Biochemist: This site on a bacterial helix-turn-helix domain protein mixes greasy and aromatic side chains with acids, bases and exposed backbone. How does a nanobody cover the nonpolar parts without leaving polar groups stranded?

The target sequence is MTAPNEKDIRKKFGERLRYLRGIYKLSQEDLAHLCDLDRSYIGGVERGERNVSLLNIKKIADALSISPREFFDE

The starting nanobody is QVQLVESGGGLVQAGGSLRLSCAASGRTSSLFLMGWFRQAQGKEREFVATIRLVDAYTYYTNSVKGRFTISRDDATNTVYLQMNSLKPEDTAIYYCAAGEIILGRFRYSESYYKYWGQGTQVTVSS

Here is the predicted structure of the unmutated complex.
């Protein structure tokens, strides 16, 4: 069970990830392949259902050629 | 093929302002980033600022944060570098640079920019 504040943070991260993946025109499967992660994991992160790890944030940022800061900026 | 043309350089007193422009022409639909590098006499060319064209997201080198602003005219393929609070150490040739999408790792290095302008001189006197 996730506290409301934690759920909001995960949802915001997921929405931002979906946006960023979209501007690079990547499917969830494409991004997962680039990150060496499962497609289901990427999907869960984007839906706010997973607490993404620091290491995985870095893997995703590297795959998208962005600073990790972009996940937290609006 | 893309061509980049810079303008707006010149001589200005310390504390002053200049605005550089970079007009892109040719097959510009492939461009993902546009930005600015600079080279002072006797030094290596260094990254200054870049803008991601699809959403106008910006990155700056630390020494110019808060003083320089990169922006894009939505109606044209022109980017601007507004340089405020200029210092003598900002004196350099400023180059416009543009790059296409490079997956894997975002870089501020010259190797990720395929197209380059001829440069415009900015001189900041004390």

Structural biologist: We can follow mutations to the nanobody, comparing each round with the parent sequence, meaning the best design so far. The complexes are models, and every binding outcome is a prediction drawn from them. Numbering is sequential along each chain, with no antibody scheme.

Biochemist: Start with Tyr57Arg in CDR2. The tyrosine packs against the target's Glu70 and Asp73 and hydrogen-bonds to Asp73. Is this a downgrade?

Structural biologist: Yes, a predicted downgrade, with no reliable pose. Arginine looks suited to those acids, so the contacts don't explain the loss.

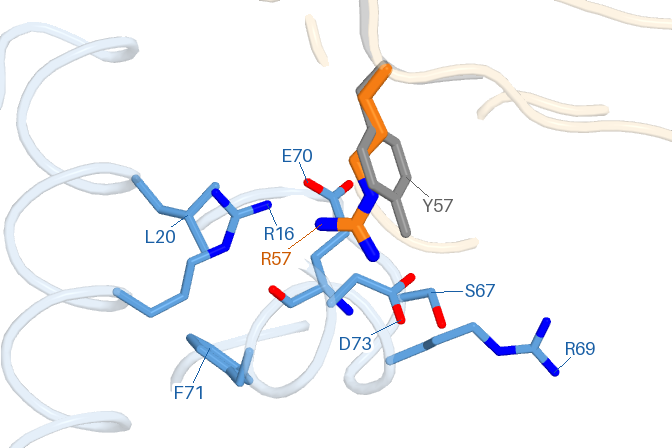
Tyr57Arg overlaid on the parent's pose near Glu70 and Asp73, with the old side chain gray, the new one orange and target residues blue. These views use one predicted model apiece and draw its polar contacts as dashes; a bond that most other predictions lack is treated as absent in the text.

Biochemist: Val54, also in CDR2, rests on the target's Ile23. Does Val54Pro lose or gain affinity?

Structural biologist: It loses a great deal of predicted affinity, and its placement is uncertain. Proline restricts the backbone, perhaps awkwardly for this particular parent.

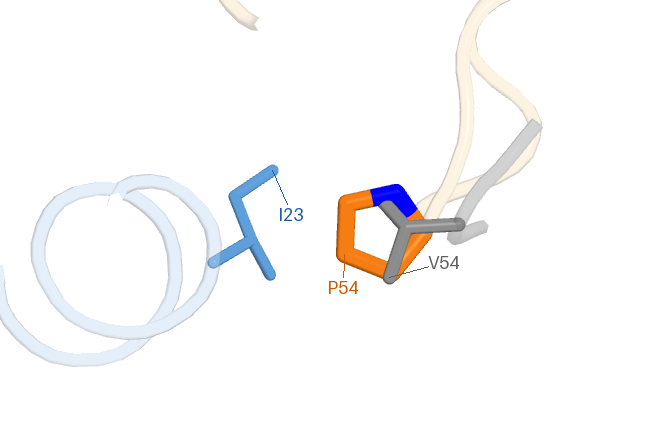
Val54Pro overlaid on the parent's pose beside the target's Ile23.

Biochemist: What would you expect from Arg52Lys/Tyr57Arg/Phe106Ser? Arg52 in CDR2 sits near the target's Arg16, packs on Ile23 and forms a salt bridge with Glu70. Tyr57 meets Glu70 and Asp73, while Phe106 in CDR3 covers the target's Ser65 and Ile66.

Structural biologist: Expect much weaker binding, with no dependable pose. Lysine keeps the charge but lacks arginine's flat guanidinium group, which may matter, though the three effects cannot be separated.

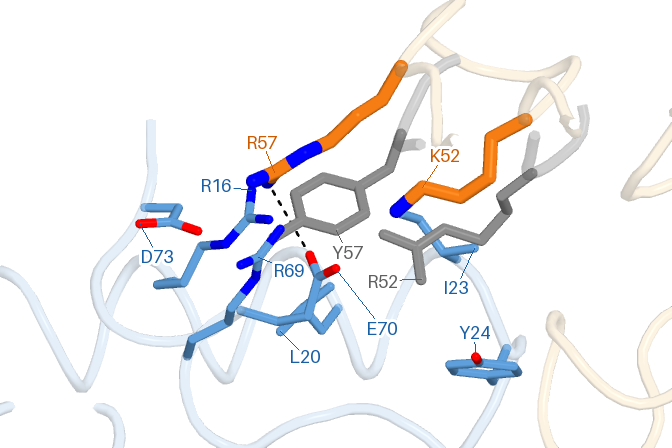
Arg52Lys/Tyr57Arg with the target's Arg16, Ile23, Glu70 and Asp73.

Biochemist: Can Phe32Gln/Tyr57Leu/Tyr59Asp out-bind the parent? Phe32 in CDR1 lies against the target's Tyr24, and Tyr57 against the two acids. Tyr59 in CDR2 packs on the target's Ser67 and Glu70, hydrogen-bonding to the former's backbone and to the latter.

Structural biologist: No, it is predicted to fall far short, without settling into a pose. Removing three aromatic rings and putting a carboxylate near Glu70 could both contribute.

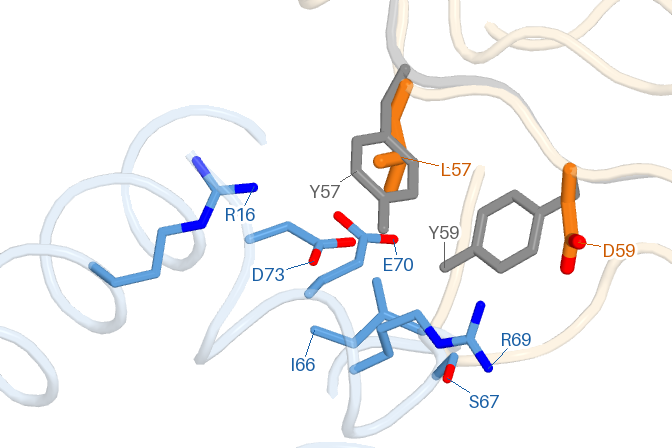
Tyr57Leu/Tyr59Asp overlaid on the parent's pose near the target's Ser67, Glu70 and Asp73.

Biochemist: Ile101 in CDR3 only grazes the target's Tyr24. Is Ile101Val favourable or unfavourable?

Structural biologist: Unfavourable in the prediction, and the pose is unreliable. So marginal a contact doesn't readily explain that.

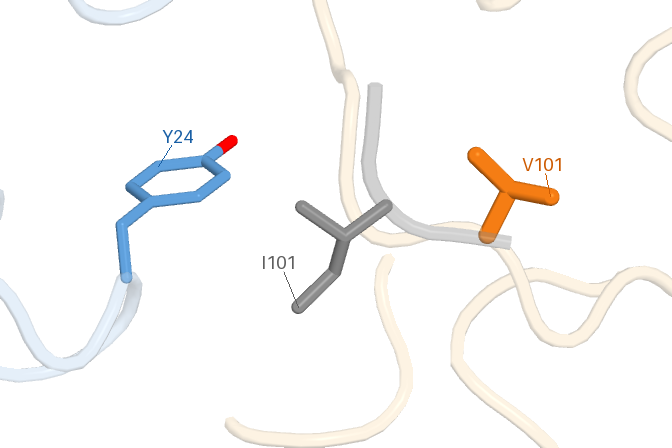
Ile101Val beside the target's Tyr24.

Biochemist: Take Leu103Pro/Phe106Ser/Arg107Pro, all in CDR3. Leu103 packs on the target's Tyr24, Phe106 on Ser65 and Ile66, and Arg107 has no lasting contact. Is this variant worse at binding?

Structural biologist: No, it's predicted to be far better, and becomes the parent sequence. Pro103 packs against the target's Leu26, while Ser106 and Pro107 just brush Ser65. The binder's Tyr59 lets go of Ser67. The prolines may stiffen the loop in a useful shape, but no single mutation can take the credit.

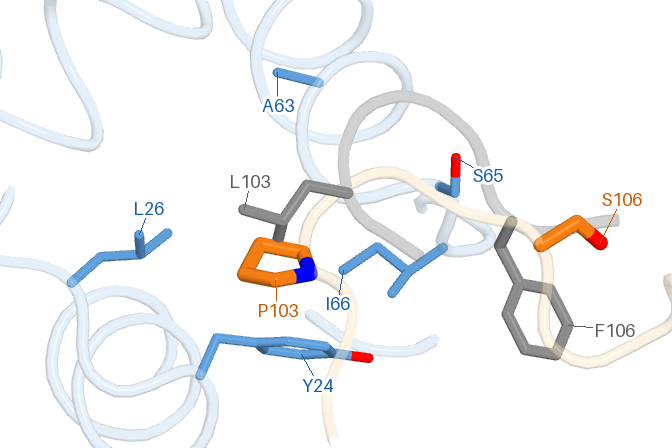
Leu103Pro/Phe106Ser with the target's Tyr24, Leu26, Ser65 and Ile66.

Biochemist: In this parent, Arg52 still meets the target's Ile23 and Glu70. Tyr57 packs on Glu70 and Asp73 and hydrogen-bonds to Arg69 and Asp73, and Ile101 packs on Tyr24. Should Arg52Lys/Tyr57Leu/Ile101Phe count as a downgrade?

Structural biologist: Yes, a large predicted downgrade, with no credible pose. Leucine cannot make the hydroxyl's hydrogen bonds, and phenylalanine may crowd Tyr24, but neither effect is isolated.

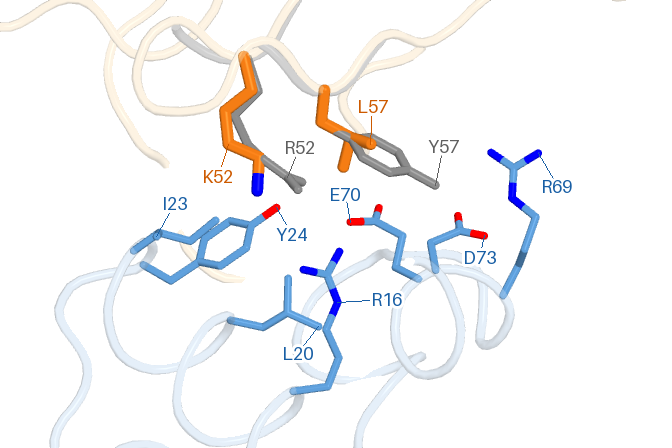
Arg52Lys/Tyr57Leu overlaid on the parent's pose near the target's Ile23, Arg69, Glu70 and Asp73.

Biochemist: Does Tyr57Arg alone lose or gain affinity here, replacing those bonds to the target's Arg69 and Asp73?

Structural biologist: Neither, by prediction, so the parent stays. Arg57 packs on Glu70 and forms salt bridges with Glu70 and Asp73, but approaches the target's positive Arg16, which may offset the attraction. Elsewhere, the binder's Arg52 gains a hydrogen bond to Tyr24, and its Asp55 stops packing on Tyr19.

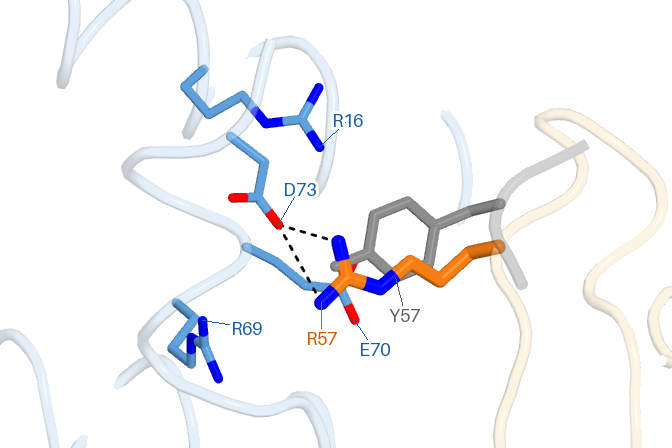
Tyr57Arg among the target's Arg16, Arg69, Glu70 and Asp73.

Biochemist: The parent's Asp55, in CDR2, both packs on and hydrogen-bonds to the target's Tyr19. What would you expect from Asp55Pro?

Structural biologist: Much weaker binding, probably, and the model finds no convincing pose. Proline's side chain cannot accept that hydrogen bond, and its ring may distort the loop.

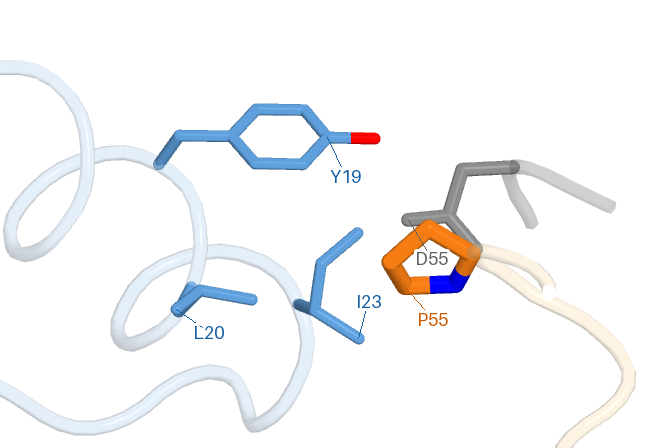
Asp55Pro near the target's Tyr19, Leu20 and Ile23.

Biochemist: Can Tyr57Asp out-bind the parent, exchanging the ring that lies on the target's Glu70 and Asp73 for an acid?

Structural biologist: No, it falls far short in the prediction, with no trustworthy pose. Repulsion from those two carboxylates is a likely reason.

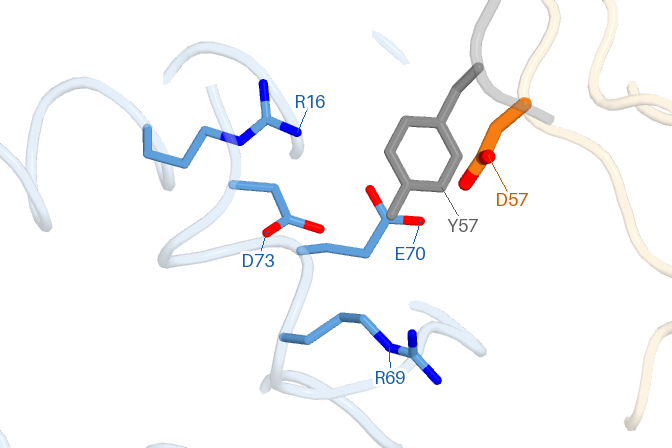
Tyr57Asp with the target's Arg16, Arg69, Glu70 and Asp73.

Biochemist: Is Arg52Phe/Tyr57Trp/Arg105Ala favourable? Arg52 pairs with the target's Glu70, Tyr57 bonds to Arg69 and Asp73, and Arg105 in CDR3 hardly reaches Ser65.

Structural biologist: It is computed to be strongly unfavourable, and the pose is unresolved. Losing the salt bridge while adding bulky rings could be responsible, although the blame cannot be divided.

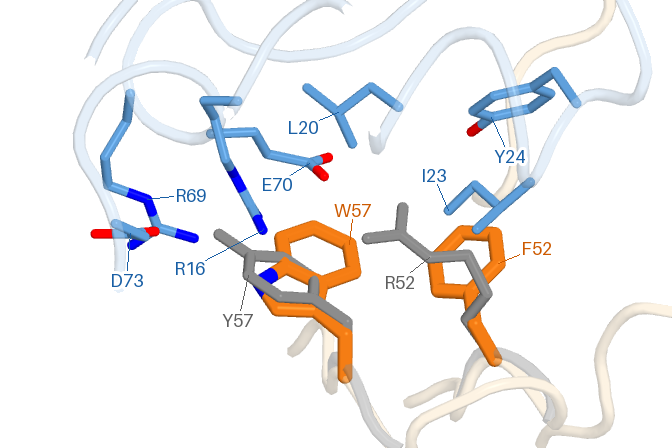
Arg52Phe/Tyr57Trp overlaid on the parent's pose near the target's Ile23, Tyr24, Glu70 and Asp73.

Biochemist: Is Val54Thr/Gly104Phe/Tyr112Gly worse at binding? Val54 rests on the target's Ile23. In CDR3, Gly104 hydrogen-bonds through its backbone to the target's Ser65, and Tyr112 skims Tyr24.

Structural biologist: Yes, predicted to be far worse, with no secure placement. A phenyl ring may not fit where glycine approaches so closely, but the other mutations could also hurt.

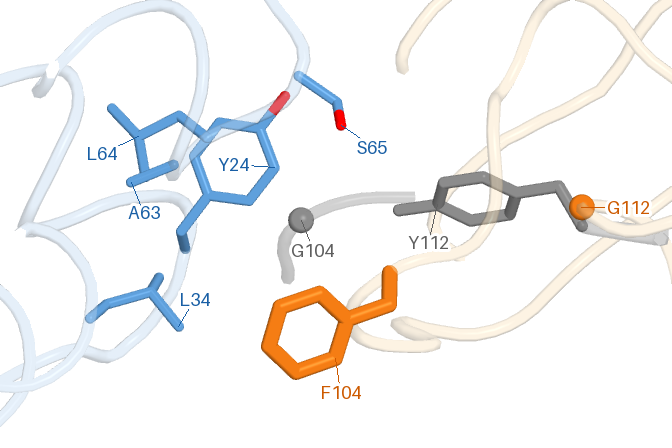
Gly104Phe/Tyr112Gly overlaid on the parent's pose near the target's Tyr24, Ala63 and Ser65.

Biochemist: Would Gly104Ser alone, at that backbone contact with the target's Ser65, be a downgrade?

Structural biologist: Yes, a predicted downgrade. Ser104 keeps the bond and adds another to the backbone of the target's Ala63, so contacts alone don't explain it. The loop may need glycine's conformational freedom.

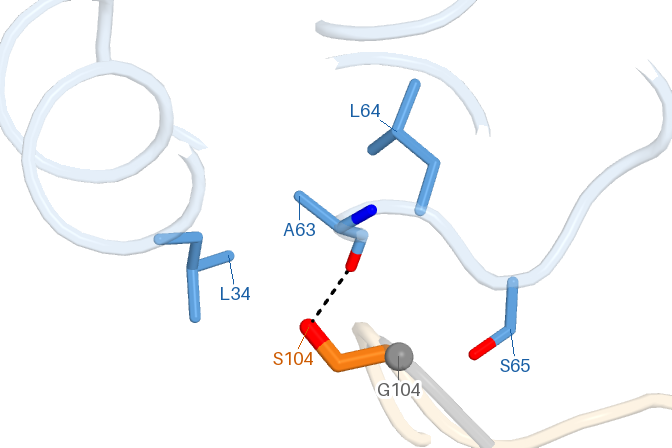
Gly104Ser with the target's Leu34, Ala63, Leu64 and Ser65.

Biochemist: Does Tyr57Asp/Tyr59Ser/Ile101Ala lose or gain affinity? Tyr57 lies on the target's acids, Tyr59 packs on and hydrogen-bonds to Glu70, and Ile101 leans on Tyr24.

Structural biologist: It loses heavily in the prediction and has no clear pose. Tyr57Asp is costly even alone, so this says little about the other two.

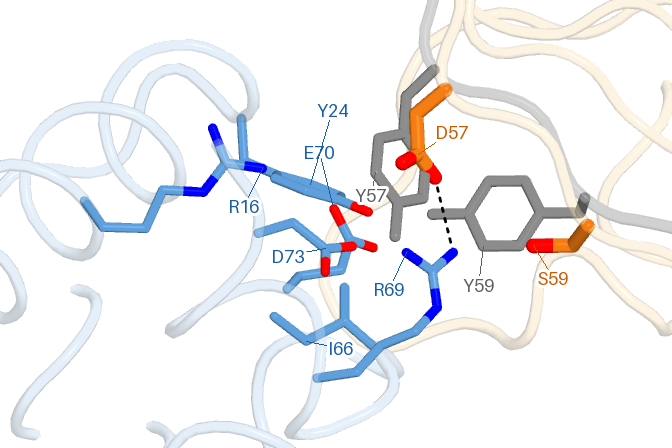
Tyr57Asp/Tyr59Ser near the target's Arg69, Glu70 and Asp73.

Biochemist: What would you expect from Val54Pro on the present parent, where valine still packs on the target's Ile23?

Structural biologist: Expect stronger binding, and this becomes the parent sequence. Pro54 itself scarcely meets Ile23, but the binder's Phe32 and Asp55 now pack there, and Arg52 hydrogen-bonds to the target's Tyr24. Packing is lost between Arg52 and Ile23, Asp55 and Tyr19, and Tyr57 and Asp73. Since the same mutation is predicted to hurt the starting design badly, its value seems to depend on the remodelled CDR3.

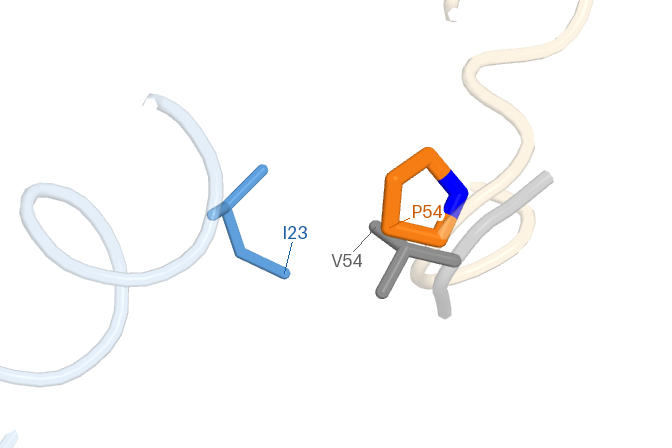
Val54Pro beside the target's Ile23.

Biochemist: Can Tyr57Arg/Ile101Val/Lys114Ala out-bind this parent? Tyr57 packs on the target's Glu70 and bonds to Asp73, Ile101 touches Tyr24 and Lys25, and Lys114 in CDR3 has no steady partner.

Structural biologist: No, it's a predicted tie, so the parent stands. Arg57 pairs with both acids, again near the target's Arg16. Val101 keeps only Tyr24, and Ala114 makes no lasting contact. The binder's Arg52 returns to Ile23 as Phe32 and Asp55 leave it, and Gly104 loses its bond to Ser65. Gains and losses may cancel.

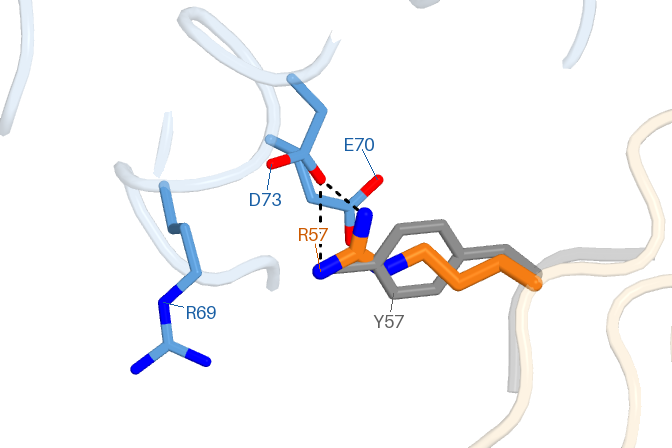
Tyr57Arg with the target's Arg69, Glu70 and Asp73.

Biochemist: Is Tyr57Asp favourable on this parent, with the tyrosine still against the target's Glu70 and bonded to Asp73?

Structural biologist: It is strongly unfavourable in the model, with no reliable pose. Charge repulsion again seems likely.

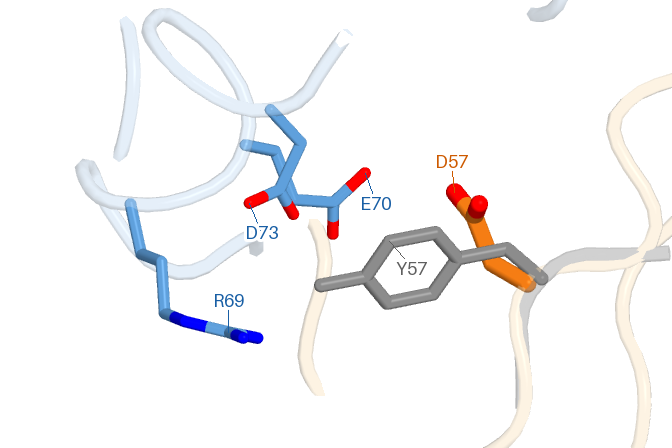
Tyr57Asp overlaid on the parent's pose near the target's Arg69, Glu70 and Asp73.

Biochemist: Ser109 in CDR3 makes no consistent contact with the target. Is Ser109Asp worse at binding?

Structural biologist: No, they're predicted to be comparable, and the parent is kept. Asp109 has no steady partner either, so its charge probably sits too far away to matter.

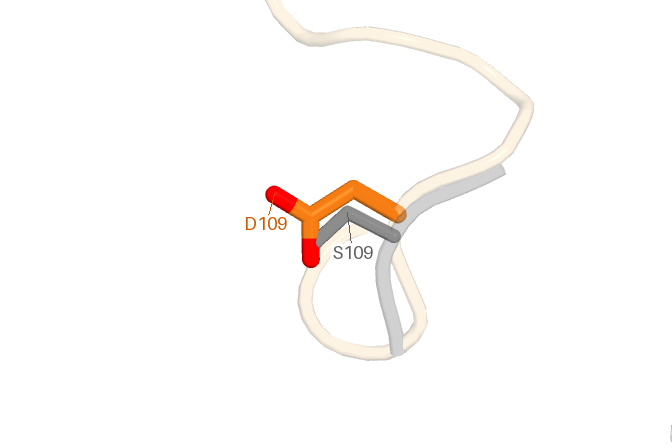
Ser109Asp, with no target residue close enough to draw.

Biochemist: Tyr59 now just hydrogen-bonds to the target's Glu70. Should Tyr59Trp be considered a downgrade?

Structural biologist: No, a predicted upgrade, and it is carried forward. Trp59 only brushes the target's Tyr24 and Glu70. The binder's Arg52, however, now packs on Ile23 and Tyr24 and is no longer close to the target's Arg16, while Tyr57 loses its bond to Asp73. The larger ring may help indirectly, by seating Arg52 better.

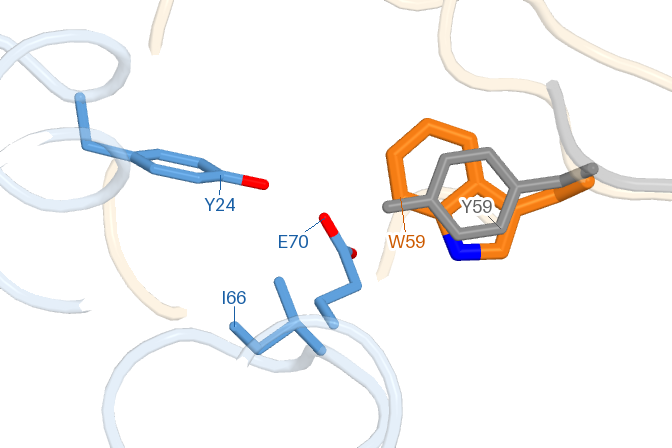
Tyr59Trp with the target's Tyr24, Ile66 and Glu70.

Biochemist: Which design is best overall?

Structural biologist: That one, carrying Val54Pro/Tyr59Trp/Leu103Pro/Phe106Ser/Arg107Pro. It is predicted to bind far better than the start, with a confidently modelled interface.

Its sequence is QVQLVESGGGLVQAGGSLRLSCAASGRTSSLFLMGWFRQAQGKEREFVATIRLPDAYTWYTNSVKGRFTISRDDATNTVYLQMNSLKPEDTAIYYCAAGEIIPGRSPYSESYYKYWGQGTQVTVSS

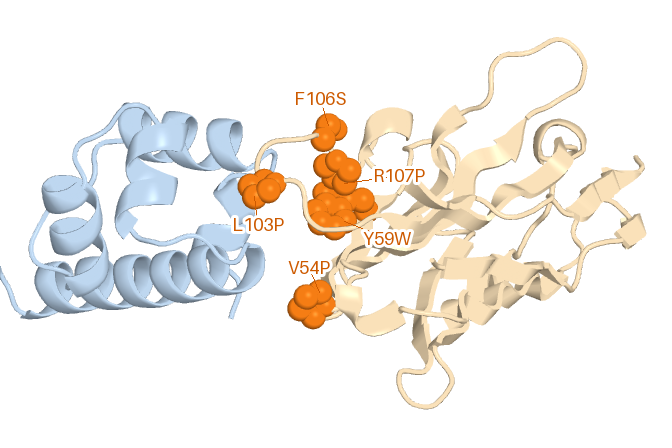
The whole final complex, with the target pale blue, the binder pale orange and side chains that differ from the start as orange spheres.

Biochemist: So what does this target want from a binder?

Structural biologist: The predictions favour nonpolar cover for the target's helical Ile23 and Tyr24 and the adjoining Lys25 and Leu26, supplied by the binder's aromatic Phe32, aliphatic Ile101 and compact Pro103. Arg52 packs on the same helix, hydrogen-bonds to Tyr24 and pairs with Glu70, though it is never mutated alone. Binder position 55 seems to need a hydrogen-bond acceptor for the target's Tyr19, and position 104 a glycine whose backbone meets Ser65.

Against the target's Glu70, the models favour tyrosine at binder position 57, with arginine roughly equal once CDR3 is remodelled. They also favour tryptophan at 59, the proline-bearing CDR3 as a set, and proline at 54 only alongside that set. They argue against an acid at 57, proline at 55, and even a small side chain at 104, despite the extra hydrogen bond it can offer.